# Side-chain substitutions in a minibinder against a *Dialister* endonuclease domain protein

The target is a type I restriction enzyme endonuclease domain-containing protein from *Dialister*, possibly represented here by a single domain.

Target sequence: MVANPNDIRQEYEELQRLAEAMTKEEKRFSREGFENEDELAVYDILVYKKGLTPGDIKKIKQCAKDITAVIRKKLLEMDHWKEKEQTREDMKYAIRNTLAPDVPESYDWDDVQHLTQRLYEHAYRHY

Starting minibinder: SEELRKEYRETKGKISKIDDEFNEAITAAKDEPKSELNRIHKQFRKDVAGDRALARKLAKELEAQ

All structures and outcomes below are computed, so calling a design better or worse reflects a prediction and not a measured affinity.

## Contacts with the target surface from Asn97 to Asp102

The first design, N23L + F44V + R52A, is predicted to bind far worse than the starting sequence, which remains the parent. In that parent, binder Asn23 on helix 1 hydrogen-bonds to target Arg96 and Asn97. On helix 2, Phe44 covers target Asn97, Ala100 and Pro101, while Arg52 bonds to the target backbone at Asn97 and Thr98 and forms a salt bridge with Asp102. The variant has no reliable placement on the target. Losing two polar side chains and an aromatic ring is a plausible cause, but their shares cannot be separated.

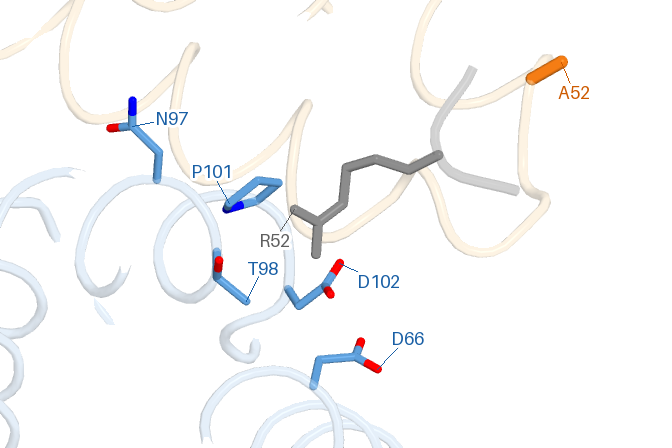
R52A on the parent's pose near target Asp66, Asn97, Thr98, Pro101 and Asp102, with the old side chain gray, the new one orange and target residues blue. In every panel, a dashed line is a polar contact in that particular model; only those that persist from model to model count as bonds in the text.

N23H + N38H + H41V comes out about level in the prediction and is not kept. The parent's helix 2 grips the target backbone through Asn38, at Trp109, and His41, at Ala100, with His41 also lying against both residues. Neither replacement makes a lasting contact, and His23 only grazes target Lys58. Because the binder sits differently, the tie does not show that the original contacts are dispensable.

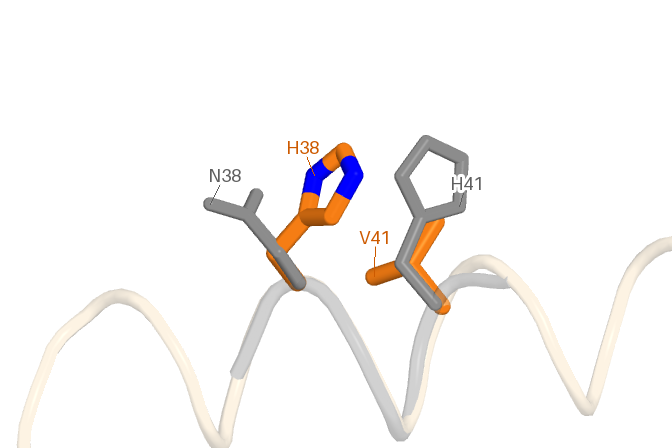
H41V and N38H, with the old binder overlaid on the new pose and no target residue near enough to draw.

F22L + V48E + R56M also leaves computed binding essentially unchanged, and the parent stands. Binder Phe22 rests on target Asn97 and Trp109, and Val48 on Pro101, whereas Leu22 and Glu48 find no stable partner. Met56 exchanges the arginine's salt bridges to target Asp66 and Asp102 for packing against Asn97 and Pro101. The pose again differs, so this design says little about how these side chains would suit the original arrangement.

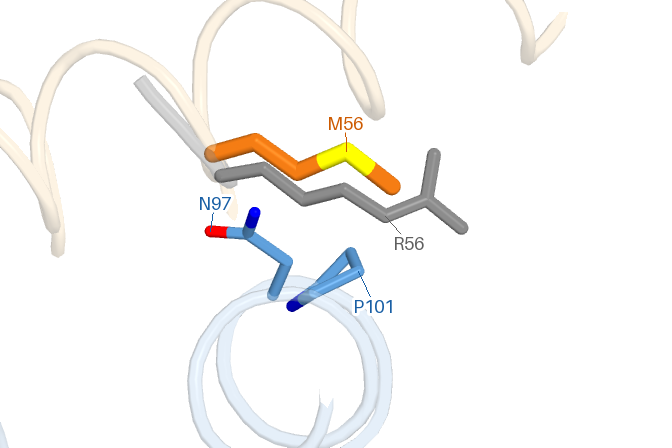
R56M beside target Asn97 and Pro101, with the old binder overlaid on the new pose.

With N23T + V48L + R56Y, the modelled interaction gets much weaker. Binder Thr23 still bonds to target Asn97 and now touches Tyr93, but loses Arg96. Leu48 meets target Pro101 just as valine does. Tyr56, being uncharged, gives up both salt bridges and gains nothing, and binder Arg52 loses its bond to the backbone of target Thr98. The thinner polar network probably accounts for the decline.

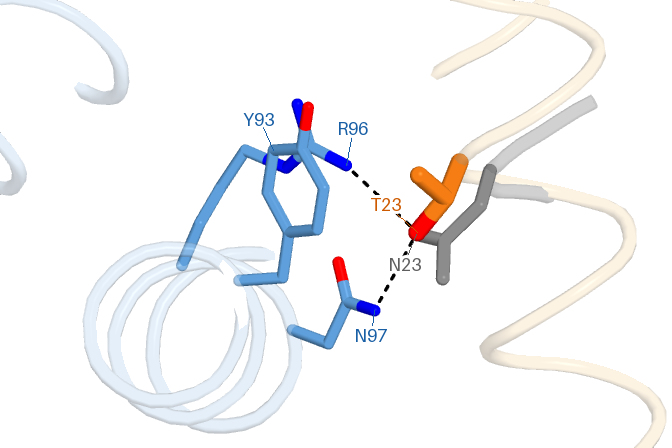
N23T with target Tyr93, Arg96 and Asn97.

K12L + T27D + R52K comes out ahead in the prediction and becomes the parent. Binder positions 12 and 27, both on helix 1, have no persistent target contact before or after. Lys52 preserves the salt bridge to target Asp102, the backbone bond to Thr98 and the packing on Pro101. It drops the bond to Asn97 and adds packing on Asp102. Lysine evidently can supply the positive charge here, although the contacts neither explain the gain nor assign it to one substitution.

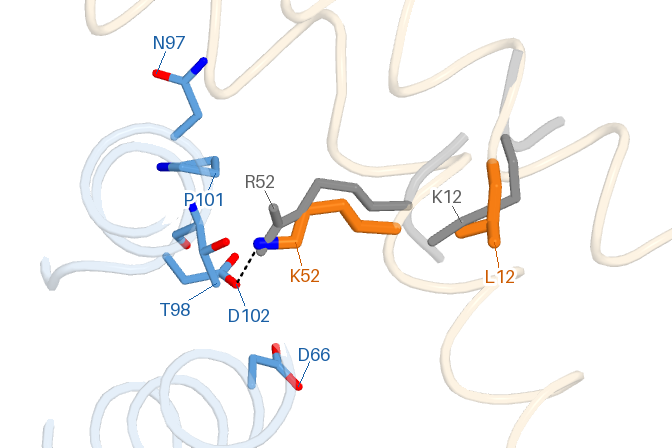
R52K and K12L, with target Asp66, Asn97, Thr98, Pro101 and Asp102.

## Helix 1 and its partners on helix 2

F22E alone sends computed binding sharply down. The parent's Phe22 lays its ring against target Asn97 and Trp109, while the glutamate variant cannot be positioned with any certainty. The likely reason is that a carboxylate offers little nonpolar surface and is costly to remove from water, making it a poor replacement beside a tryptophan.

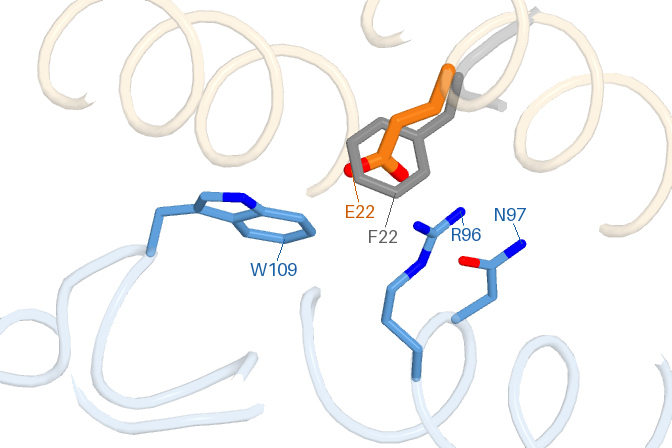
F22E on the parent's pose, with target Arg96, Asn97 and Trp109.

D19S + I26S + R45L underperforms in silico by a wide margin. In the parent, binder Asp19 touches target Asn97 and Ile26 leans on Trp109. Arg45 reaches from helix 2 to bond with the target backbone at Pro101 and Val103 and to pair with Glu105. No dependable complex is predicted for the variant. The serines shrink two packing side chains and leucine cannot make arginine's polar contacts, so all three may contribute.

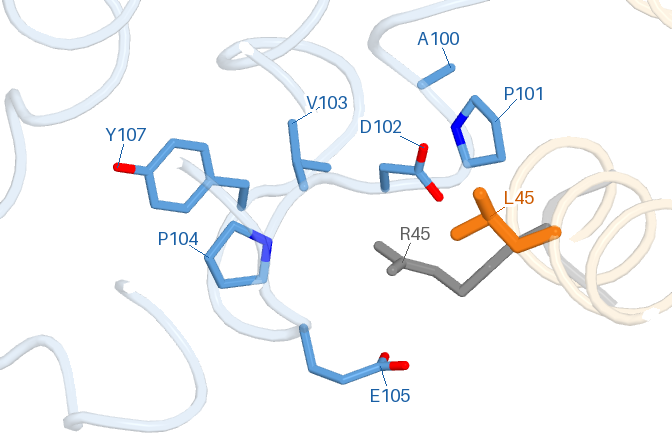
R45L on the parent's pose, along the target segment from Ala100 to Glu105 and Tyr107.

N23H by itself is predicted to bind much worse. The model no longer settles on a binding mode once the asparagine bonded to target Arg96 and Asn97 is replaced. Histidine can also donate and accept hydrogen bonds, but its larger ring presumably cannot match the amide's geometry. Its earlier appearance in a level design involves other substitutions and a different pose.

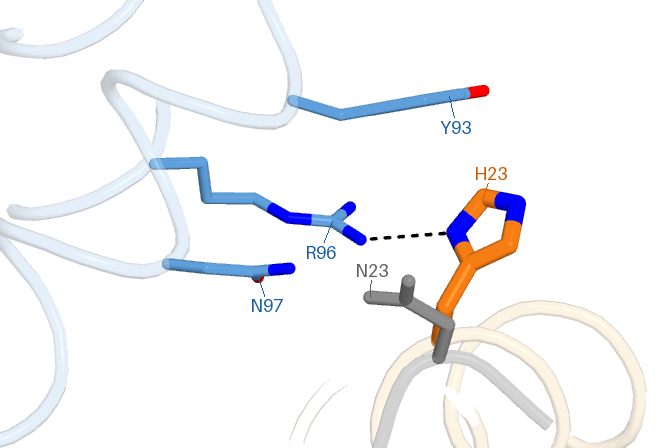
N23H with target Tyr93, Arg96 and Asn97.

F22R + N23Y + N38S falls far behind in the prediction, with no well-defined complex. It puts a charge where binder Phe22 meets target Trp109, a bulky ring where Asn23 bonds to Arg96 and Asn97, and a shorter side chain where Asn38 reaches the Trp109 backbone. The first two changes echo the single substitutions at those positions, so the effect of Ser38 remains unknown.

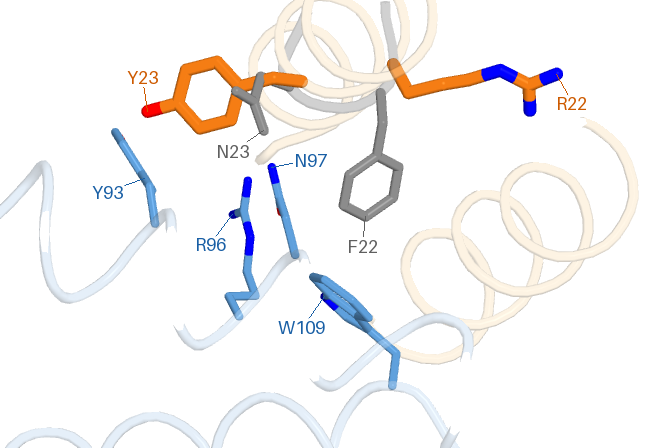
N23Y and F22R on the parent's pose, with target Tyr93, Arg96, Asn97 and Trp109.

For D19M + F22H + K52S, computed binding again drops steeply, and the binder's placement is uncertain. Met19 replaces the aspartate touching target Asn97, and His22 is a smaller, more polar ring than the phenylalanine on Trp109. Ser52 lacks the length and charge with which lysine engages target Thr98 and Asp102. Weakening both helices together may be responsible.

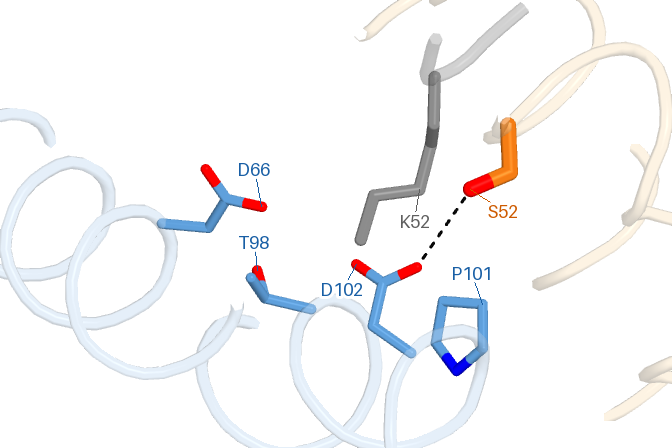
K52S with target Asp66, Thr98, Pro101 and Asp102.

N23Q makes the modelled interaction far weaker, although it adds only one methylene group. Binder Gln23 lies against target Tyr93 and makes neither of asparagine's hydrogen bonds to Arg96 and Asn97. The neighboring Phe22 also loses contact with target Asn97. Since the amide chemistry is unchanged, the site appears to select for side-chain length as well as polarity.

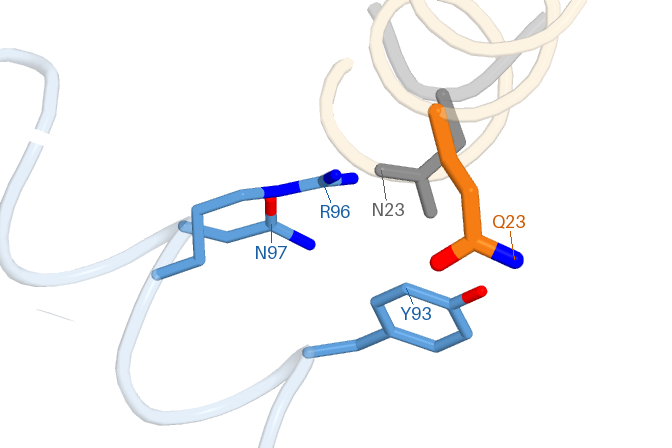
N23Q with target Tyr93, Arg96 and Asn97.

## Around target Trp109 and the preceding loop

L37M performs about the same as the parent in silico and is not carried forward. Leucine and methionine at this helix 2 position both pack against target Trp109. They are of similar size, and the contact seems indifferent to whether the side chain is branched.

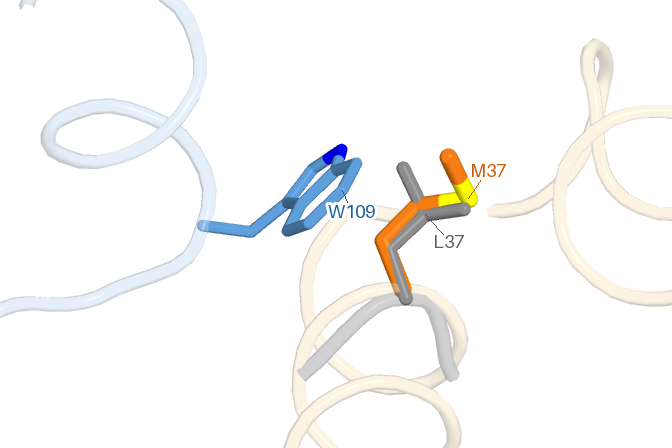
L37M against target Trp109.

H41L is predicted to bind better and becomes the parent. Binder His41 bonds to the backbone of target Ala100 and packs on Ala100 and Trp109, whereas Leu41 packs on Asp108 and Trp109 without a hydrogen bond. Other contacts shift too. On helix 1, Phe22 leaves target Trp109 and gains Arg96, Asn23 adds packing on Tyr93, and the inherited Asp27 now bonds to Tyr93. Binder Arg45 moves its backbone bonds from target Pro101 and Val103 to Ala100 and Tyr107. The benefit may come from this reseating as much as from leucine's nonpolar surface.

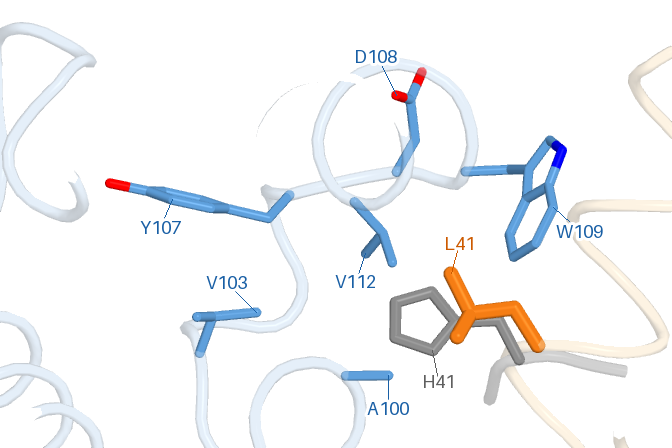
H41L with target Ala100, Val103, Tyr107, Asp108, Trp109 and Val112.

F22Q + N23S + R56M comes out far behind this parent in the prediction, and no credible pose emerges. Gln22 removes the ring that covers target Arg96 and Asn97, Ser23 is probably too short to reproduce asparagine's bonds to them, and Met56 cannot pair with target Asp66 or Asp102. Any of these losses could matter.

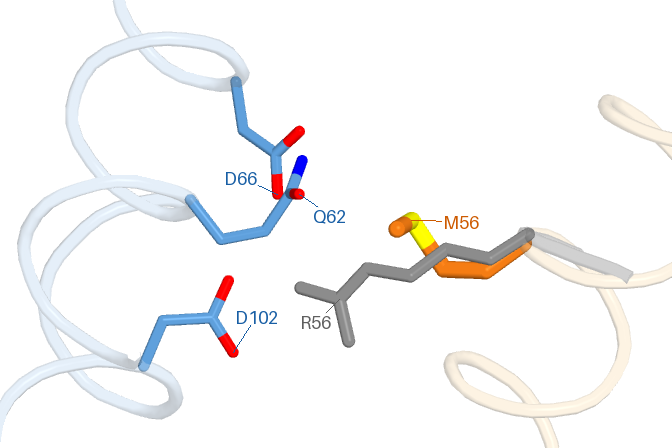
R56M on the parent's pose, with target Gln62, Asp66 and Asp102.

R45L, now tested alone, lowers computed binding drastically. The parent's Arg45 packs on target Pro101 and bonds to the backbone at Ala100 and Tyr107, while the variant's position is unresolved. A leucine side chain has no hydrogen-bond donors, which suggests that nonpolar bulk cannot replace a long polar link to this loop. It may also help explain the earlier decline involving Leu45.

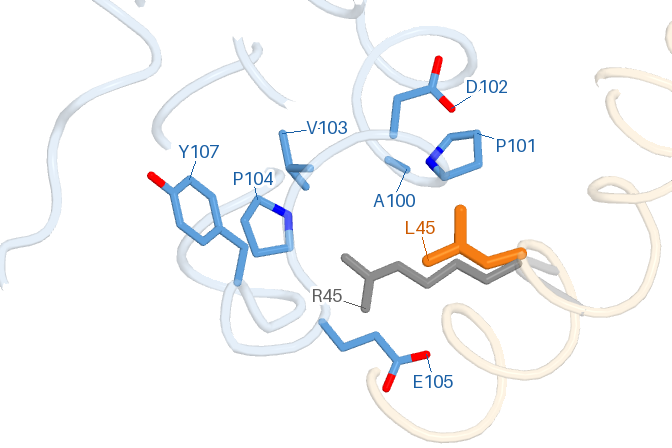
R45L on the parent's pose, with target Ala100, Pro101, Val103, Glu105 and Tyr107.

D19N + I26F + L37K outperforms the parent in silico and is retained. Binder Asn19 touches target Asn97 as aspartate does. Where Ile26 meets only target Trp109, Phe26 spans Arg96, Trp109, Val112 and Gln113. Lys37 keeps leucine's packing on Trp109, presumably through its aliphatic stem, and adds a salt bridge to target Asp110. Elsewhere, binder Asp27 pairs with target Arg96, Phe22 trades Asn97 for Ala100, and Leu41 trades Trp109 for Val112, while Lys34 stops packing on Asp110. Broader aromatic coverage and added charge pairing are both plausible sources of the gain, but no substitution is tested separately.

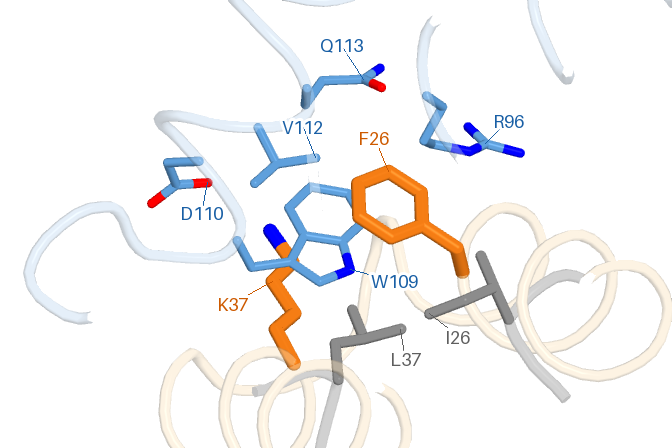
I26F and L37K with target Arg96, Trp109, Asp110, Val112 and Gln113.

## The assembled interface

This last design is the best overall, carrying K12L + D19N + I26F + T27D + L37K + H41L + R52K. It is predicted to bind far better than the starting minibinder, and its interface is modelled with confidence.

Final minibinder: SEELRKEYRETLGKISKINDEFNEAFDAAKDEPKSEKNRILKQFRKDVAGDKALARKLAKELEAQ

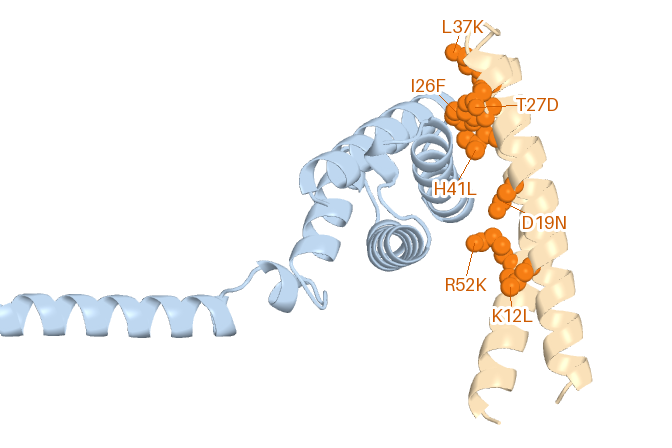
The final complex, with the target pale blue, the binder pale orange and side chains that differ from the start shown as orange spheres.

The predictions favor a nonpolar core bordered by well-placed polar groups. Binder Phe22 and Phe26 cover the target around Arg96, Ala100 and Trp109, Leu41 sits against Asp108 and Val112, and Phe44 lies over Ala100 and Pro101. Single substitutions most clearly support leucine over histidine at binder position 41, phenylalanine over glutamate at 22, asparagine at 23 for bonding to target Arg96 and Asn97, and arginine at 45 for reaching the target backbone.

Around this core, the favored design complements the target's charges, though these pairings are not tested individually. Binder Lys34 and Lys37 face the acidic patch of target Asp108 and Asp110, Lys52 and Arg56 meet Asp102, and Asp27 engages Arg96 and Tyr93. Binder Asn38 adds a bond to the backbone of target Trp109, and position 37 accommodates several side chains able to pack on its ring. The predictions argue against a charge at binder position 22, any of the tested replacements for Asn23 in this pose, and a nonpolar residue at 45. More tentatively, they discourage removing the positive charges at 52 and 56.